The target was a PH domain-containing protein from Enterobacteriaceae, possibly a single domain of it, with this sequence: MTAINIPELYGRDFLVNFDTVKYIQVSDNEDCGDLIITFTDESRLVISVGLDRDEALGWLESIYRVLAPAAFTSKNKLWR

The starting binder was an antibody Fv, made of heavy-chain and light-chain variable domains: VH: EVQLVESGGGLIQPGGSLRLSCAASGLTIRFQEFSWVRQAPGKGLEWVSVLYLLGVTNYAGSVKGRFTISRDNSKNTLYLQMNSLRAEDTAVYYCARAPYWGAMDVWGQGTTVTVSS VL: DIQMTQSPSSLSASVGDRVTITCRASQSVGIRLNWYQQKPGKAPKLLIYAAKKLQSGVPSRFSGSGSGTDFTLTISSLQPEDFATYYCQQSSFFSPFTFGPGTKVDIK

The predicted pose of the binder on its target:
Amino acid sequence: MTAINIPELYGRDFLVNFDTVKYIQVSDNEDCGDLIITFTDESRLVISVGLDRDEALGWLESIYRVLAPAAFTSKNKLWR
Amino acid sequence: EVQLVESGGGLIQPGGSLRLSCAASGLTIRFQEFSWVRQAPGKGLEWVSVLYLLGVTNYAGSVKGRFTISRDNSKNTLYLQMNSLRAEDTAVYYCARAPYWGAMDVWGQGTTVTVSS
Amino acid sequence: DIQMTQSPSSLSASVGDRVTITCRASQSVGIRLNWYQQKPGKAPKLLIYAAKKLQSGVPSRFSGSGSGTDFTLTISSLQPEDFATYYCQQSSFFSPFTFGPGTKVDIK
């Protein structure tokens, strides 16, 4: 289980199990700082992590930094 | 309103250690990405270290293994622990926040570290 | 590591001139390129982020362009307060950040 604690801007923390995450999006609205997490069962969780889309993108990138070495190293040894 | 204030600089001999502090006000450091950037006398800017959201860190090759970036959320303060200091570490050290794109939009005024015999 | 170069290393220009500074990365940084202004004795100030986005409070005479490896900062009409050193900085996802060596702009 790959679990990441994602703090909501307004005080709630979400411990998210990334084994069940299908994909994550940021809002199309530049003034919206939400992460939109779609799970493999098609349910969704919206976490407000910033004040605008640029801040939400920063969070998305940080999540990727946590996940990427483990996921890409084991999965993408072909690109060596 | 948003302010970063560095402290802890001084004169130190080669091989010594210093810890720099960066006190933040008007923002909460738990929700921010931070970097340390240094500038040697008469020289350009050199990035030193970053503390990303979620606690991942990275370092310039010249300081990796000697410097450690950290934070204390209860004190709203960022730190740079500098060990095994060398003359070439002599610089003004700035802390800066980067809310997006690694773009450093708020800087402190810097603290001076001088490493000499 | 990604090496950054800037051109020119220095220039002199008159008030009202259009000034162009270029920045080149040794490998693609996408749009992850930021521009800073620094005056003597002061901390740097962010001007442009994500290649072309103007930071809040920065005059509209500043603009950025480019993607990949080649980037440009333009000052459309140079003002007396614009004499400074200008730095580009890349923030590629997996690489250490790096600054360019700087471009000094002097007013004639």

Residues are numbered sequentially along each chain, not by an antibody numbering scheme. All structures and binding effects here came from a predictive model, so they are plausible estimates and not measurements.

The site centred on a helical stretch of the target running from D54 to V66, flanked by strand residues such as I4, P7 and D13 and loop residues such as L9 and D52. It offered acidic side chains at D52, D54, E55 and E61, a nonpolar patch formed by I4, W59, I63 and V66, and the large side chains of Y64 and R65.

In the starting design, heavy-chain R30 and F31 rested on target P7, and R30 also paired with target D13. Heavy-chain L53 and L54 covered the area around target W59 and S62, heavy-chain Y52 lay against target R65, and heavy-chain Y100 and W101 met target D54. Light-chain R32 and K53 formed salt bridges with target E61 and D54, respectively, while light-chain F93 and F94 lay on target Y64. Each trial was made from, and compared with, the best design at that point, called the parent.

## Trial 1: heavy-chain L53H

The heavy-chain substitution L53H, in CDR-H2, was predicted to bind better. Leucine had packed on target W59 and S62, hydrogen bonding to S62 through the backbone. Histidine kept both partners, still made a hydrogen bond to S62, and also reached target G58. A flat, polar ring plausibly suited a surface that combined an aromatic side chain with a hydroxyl. Elsewhere, heavy-chain F31 gained contact with target N5, light-chain Y49 hydrogen bonded to target D54, and light-chain F93 reached target F72. This variant became the parent.

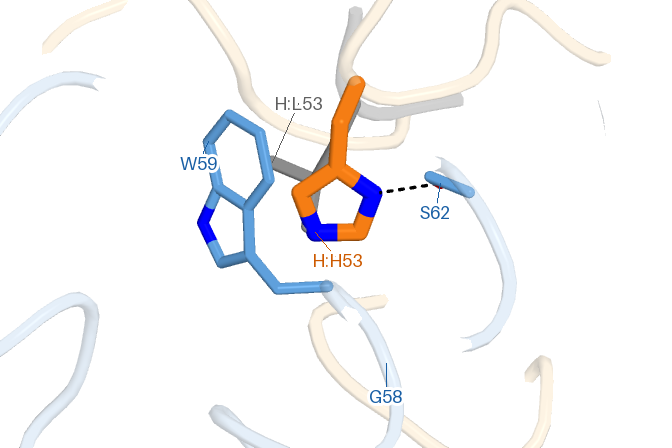
Heavy-chain L53H beside target G58, W59 and S62, with the old side chain in gray, the new one in orange and target residues in blue. Each close-up shows one of several predicted models, with close polar atoms joined by dashes; a bond that most other predictions lack is treated as absent in the text.

## Trial 2: heavy-chain P99R

With heavy-chain P99R, in CDR-H3, predicted binding was essentially unchanged. Proline had only grazed target D54, E55 and G58, whereas arginine formed a salt bridge with E55. Light-chain F93 meanwhile lost a contact with target W79. An exposed ion pair can return little more than it costs to strip water from the charges, which may explain the lack of gain. The parent was kept.

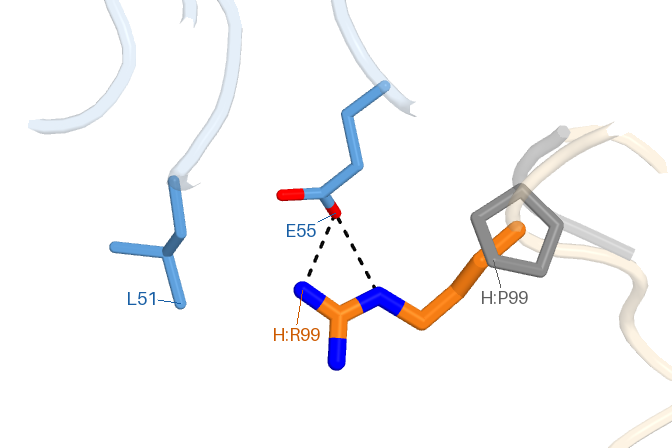
Heavy-chain P99R with target L51 and E55.

## Trial 3: heavy-chain Y52F

Heavy-chain Y52F, in CDR-H2, was predicted to bind about as well as the parent. Removing the hydroxyl removed a hydrogen bond to target R65, but the ring still packed against that arginine. The hydrogen bond therefore seemed dispensable. The substitution was not carried forward.

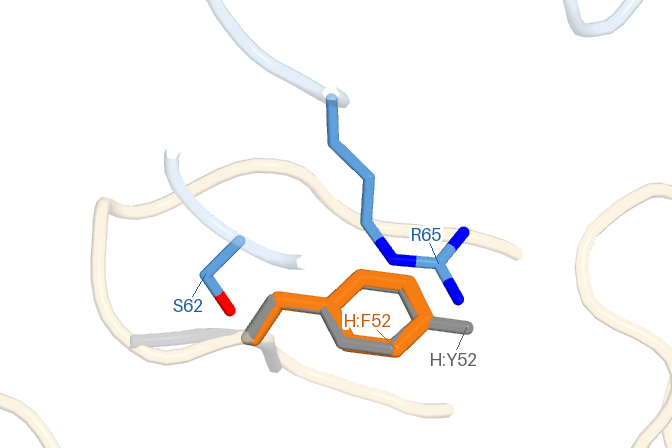
Heavy-chain Y52F near target S62 and R65.

## Trial 4: heavy-chain R30Q+Y52H

The heavy-chain pair R30Q+Y52H was predicted to bind worse. In CDR-H1, glutamine gave up the salt bridge between R30 and target D13 and found no lasting partner. H52 stayed against target R65 without the tyrosine's hydrogen bond, and heavy-chain F31 lost target N5. Since trial 3 had tolerated loss of that hydrogen bond, the missing salt bridge was a reasonable suspect. The smaller histidine ring could also have mattered, however, and neither substitution was tested alone. Both were dropped.

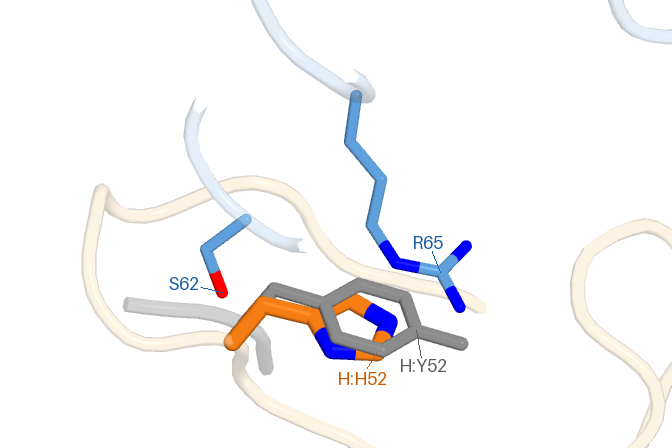
Heavy-chain Y52H, one of the two substitutions, near target S62 and R65.

## Trial 5: heavy-chain L54F

Heavy-chain L54F, in CDR-H2, was predicted to bind far worse. Phenylalanine touched the same target residues as leucine, namely I4, W59, S62, I63 and V66, and the only loss elsewhere was between light-chain F93 and target W79. These contacts did not explain so large an effect. One possibility was that the rigid, bulkier ring fitted the patch poorly despite reaching the same neighbours. Leucine was retained.

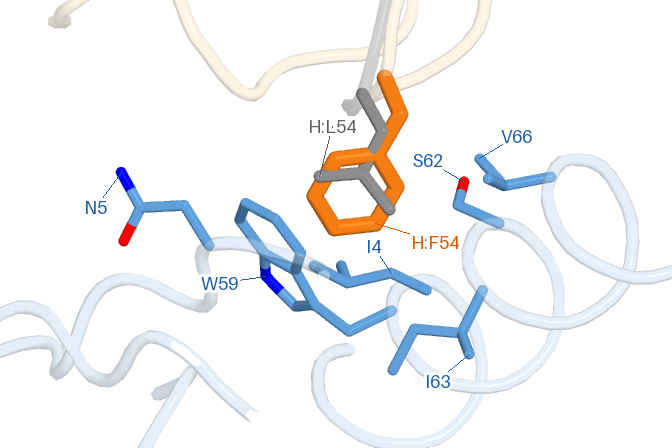
Heavy-chain L54F among target I4, W59, S62, I63 and V66.

## Trial 6: heavy-chain L54I

The heavy-chain L54I variant was predicted to bind far worse. Leucine had sat securely against the nonpolar patch, but with isoleucine the complex could not be modelled reliably. The two side chains have the same size and similar hydrophobicity, but isoleucine branches next to the backbone. Together with trial 5, this suggested that the position depended on shape as well as nonpolar character. The parent stood.

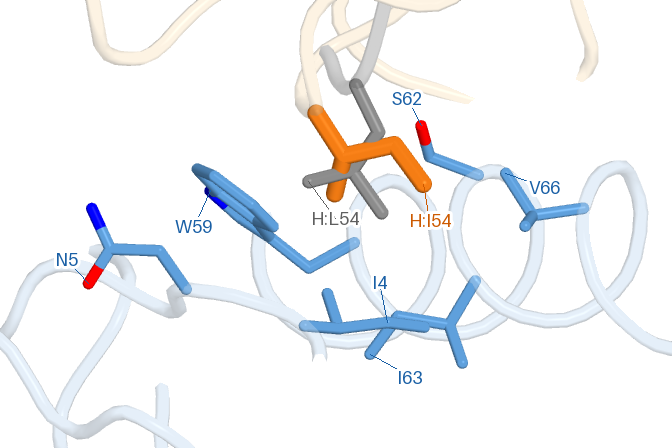
Heavy-chain L54I shown with target I4, W59, S62, I63 and V66.

## Trial 7: heavy-chain W101M

Heavy-chain W101M, in CDR-H3, was predicted to bind better. Tryptophan had packed on and hydrogen bonded to target D54, whereas methionine merely brushed target E61. The new contacts arose around it: heavy-chain R97 formed a salt bridge with target E55, and heavy-chain Y100 shifted from E55 onto target L57 and E61. Heavy-chain F31 lost target N5, and heavy-chain Y52 lost its hydrogen bond to target R65. A slimmer, flexible side chain may have let the loop settle more favourably against the helix. This variant became the parent.

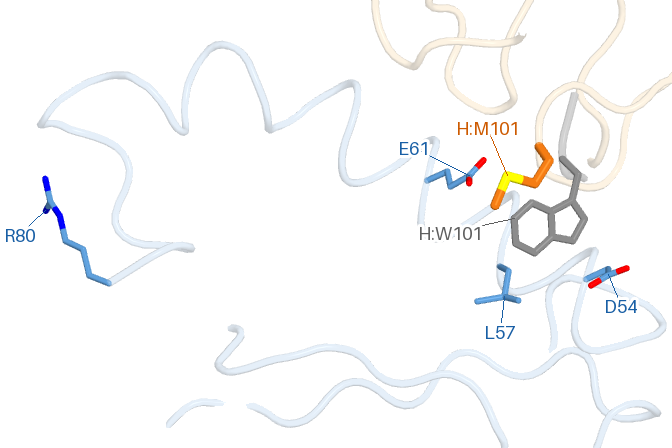
Heavy-chain W101M with target D54, L57 and E61.

## Trial 8: heavy-chain L54F

Tried on the new parent, heavy-chain L54F was predicted to bind worse. Leucine here contacted target I4, W59, I63 and V66, and phenylalanine added S62 to these. Touching more of the target was evidently no guarantee of a better fit, and the contacts again left the penalty unexplained. The substitution was discarded.

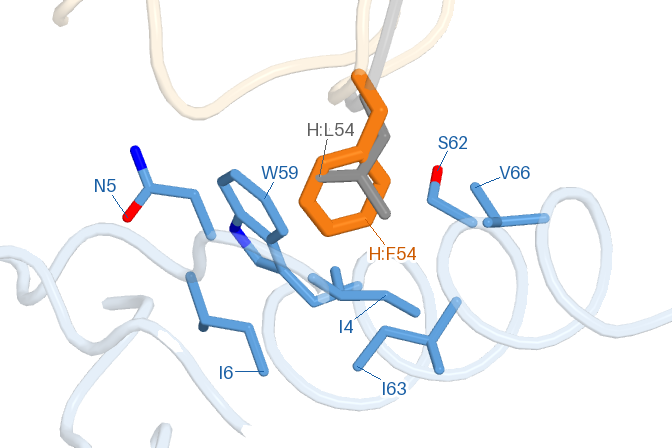
Heavy-chain L54F in the W101M background, among target I4, W59, S62, I63 and V66.

## Trial 9: heavy-chain L54R + light-chain F93K

Combining heavy-chain L54R with light-chain F93K gave a design predicted to bind far worse. In the parent, L54 had filled the nonpolar patch, while F93, in CDR-L3, had packed on target E61, Y64 and R65 and made a backbone hydrogen bond to R65. The variant had no dependable binding pose. Burying arginine in the patch would be costly, and lysine could be repelled by target R65, but their effects could not be separated. Neither was kept.

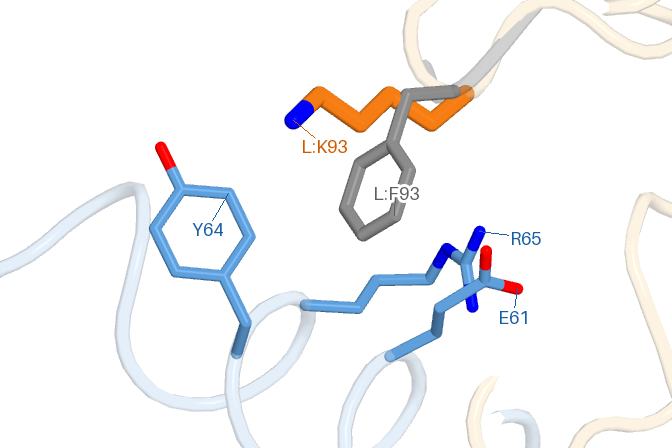
Light-chain F93K, laid onto the parent's pose, beside target E61, Y64 and R65.

## Trial 10: heavy-chain Y100L

Heavy-chain Y100L, in CDR-H3, was predicted to bind far worse. Tyrosine had lain across target D54, L57 and E61, but leucine made only glancing contact with D54 and E55. The salt bridge from heavy-chain R97 to target E55 also disappeared. Gains elsewhere, including heavy-chain M101 on target L57 and a salt bridge from light-chain K53 to target D54, did not compensate. The broad tyrosine ring probably spanned this face of the helix in a way leucine could not, and it stayed.

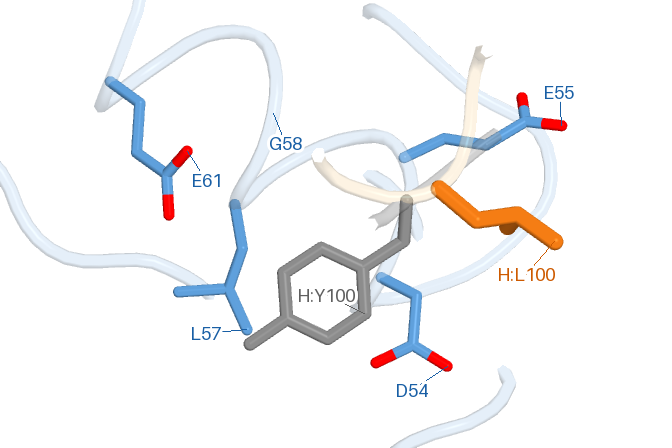
Heavy-chain Y100L against target D54, E55, L57 and E61.

## Trial 11: heavy-chain L54N

With heavy-chain L54N, the design was predicted to bind far worse. Leucine's packing on target I4, W59, I63 and V66 gave way to a complex too uncertain to interpret. Asparagine branches at the same point as leucine, but its amide would find few hydrogen bond partners among these side chains. The position thus appeared to need leucine's nonpolar character as well as its shape. The parent was unchanged.

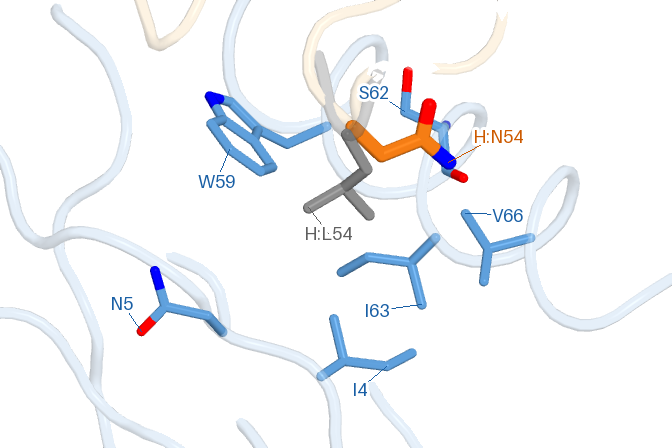
Heavy-chain L54N, laid onto the parent's pose, among target I4, W59, S62, I63 and V66.

## Trial 12: light-chain F93V

Light-chain F93V was predicted to bind far worse. Valine lost the packing on target E61, Y64 and R65, along with the backbone hydrogen bond to R65, and touched target F72 instead. Light-chain R32 moved away from target R65, but easing that repulsion was not enough. A short side chain branched near the backbone may have been unable to reach the helix and hold the loop against it. The substitution was rejected.

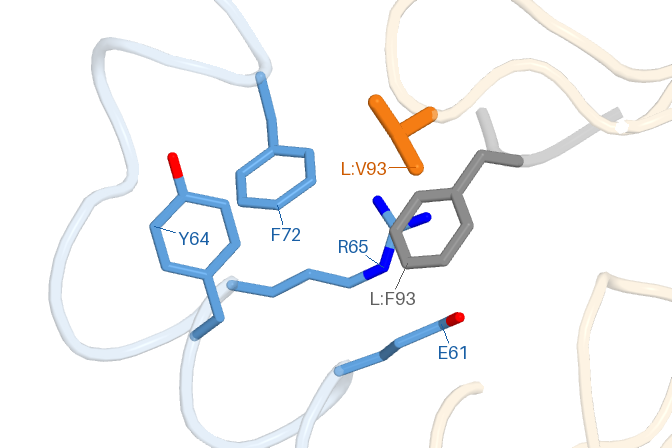
Light-chain F93V with target E61, Y64, R65 and F72.

## Trial 13: heavy-chain V56A

Heavy-chain V56A, in CDR-H2, was predicted to bind far worse. Valine had packed on target R65, and alanine made no persistent contact. The effects extended to CDR-H3, where heavy-chain R97 lost target E55 and heavy-chain Y100 lost target L57 and E61. New contacts from heavy-chain Y52, light-chain K53 and light-chain F94 did not offset this. Valine may have helped set the angle at which the whole Fv met the target, and it was retained.

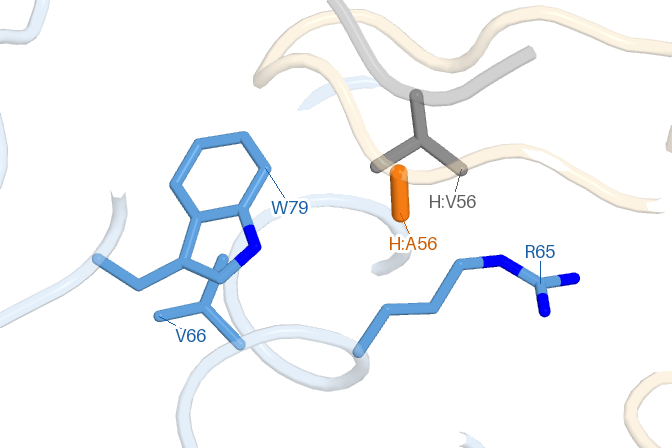
Heavy-chain V56A near target R65, V66 and W79.

## Trial 14: heavy-chain F31P + light-chain F93S

Heavy-chain F31P together with light-chain F93S was predicted to bind worse. F31 had packed on target P7, E8, L9 and W59, with a backbone hydrogen bond to W59, and proline kept only the packing on P7 and W59. Serine, like valine before it, left target E61, Y64 and R65 for F72. Heavy-chain R30 also lost its salt bridge with target D13 and heavy-chain Y100 lost target E61, although heavy-chain Y52 regained its hydrogen bond to R65. Both substitutions removed a large nonpolar ring, so either could have contributed. The parent was kept.

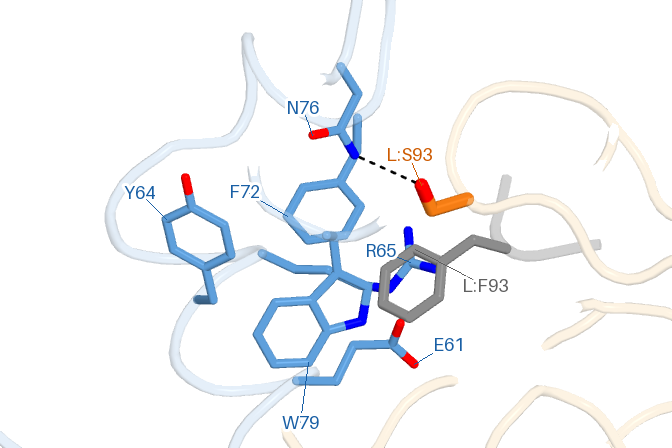
Light-chain F93S, one of the two substitutions, with target E61, Y64, R65 and F72.

## Trial 15: heavy-chain P99K + light-chain F93L

Heavy-chain P99K combined with light-chain F93L was predicted to bind better. Where proline had scarcely met the target, lysine lay along target D52, D54 and E55 and formed a salt bridge with D52. Leucine gave up phenylalanine's packing on target R65 but, unlike valine or serine, kept E61, Y64 and the backbone hydrogen bond to R65.

Heavy-chain M101 gained a backbone hydrogen bond to target E61 and light-chain F94 gained packing on target Y64, although heavy-chain E33 came close to the like charge of E61. Arginine at position 99 had been neutral in an earlier parent, so positive charge alone was not an evident explanation, and the gain could not be assigned to either substitution. Both were carried forward.

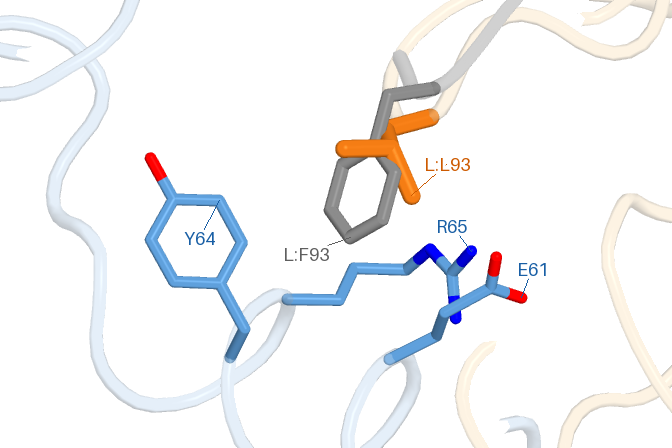
Light-chain F93L, one of the two substitutions, beside target E61, Y64 and R65.

## The final design and the target's preferences

The best design came from trial 15 and carried heavy-chain L53H+P99K+W101M and light-chain F93L. Its interface was modelled with confidence, and it was predicted to bind far better than the starting Fv.

Its sequences were: VH: EVQLVESGGGLIQPGGSLRLSCAASGLTIRFQEFSWVRQAPGKGLEWVSVLYHLGVTNYAGSVKGRFTISRDNSKNTLYLQMNSLRAEDTAVYYCARAKYMGAMDVWGQGTTVTVSS VL: DIQMTQSPSSLSASVGDRVTITCRASQSVGIRLNWYQQKPGKAPKLLIYAAKKLQSGVPSRFSGSGSGTDFTLTISSLQPEDFATYYCQQSSLFSPFTFGPGTKVDIK

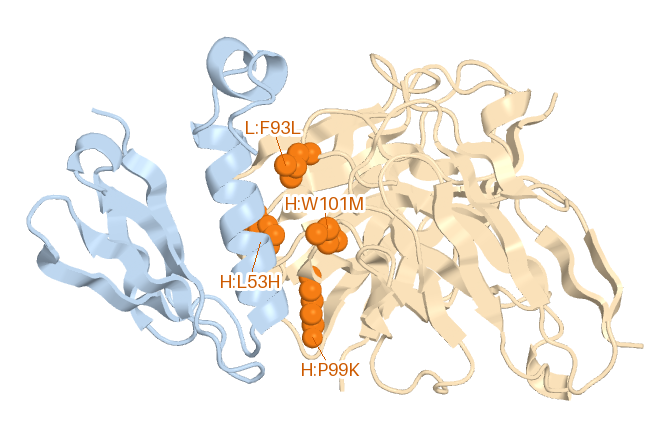
The whole final complex, with the target in pale blue, the binder in pale orange and side chains that differ from the start as orange spheres.

The predictions favoured leucine at heavy-chain position 54, against target I4, W59, I63 and V66, and every replacement tried there was disfavoured. Beside it, they preferred histidine at heavy-chain 53 for target G58, W59 and S62. Target R65 was well served by valine at heavy-chain 56 and a ring at heavy-chain 52, where the hydroxyl was optional. Heavy-chain R30 and F31 covered the region around target P7 and D13, although the evidence for keeping them came only from paired substitutions.

Along the acidic part of the helix, the predictions favoured tyrosine at heavy-chain 100 and methionine over tryptophan at 101, with heavy-chain R97 and K99 meeting target E55 and D52. At light-chain 93, they favoured a nonpolar side chain long enough to reach target E61 and Y64, as phenylalanine and leucine did. The changes they argued against were extra bulk, branching near the backbone or polarity at heavy-chain 54, and smaller side chains in place of heavy-chain V56, heavy-chain Y100 or the leucine at light-chain 93.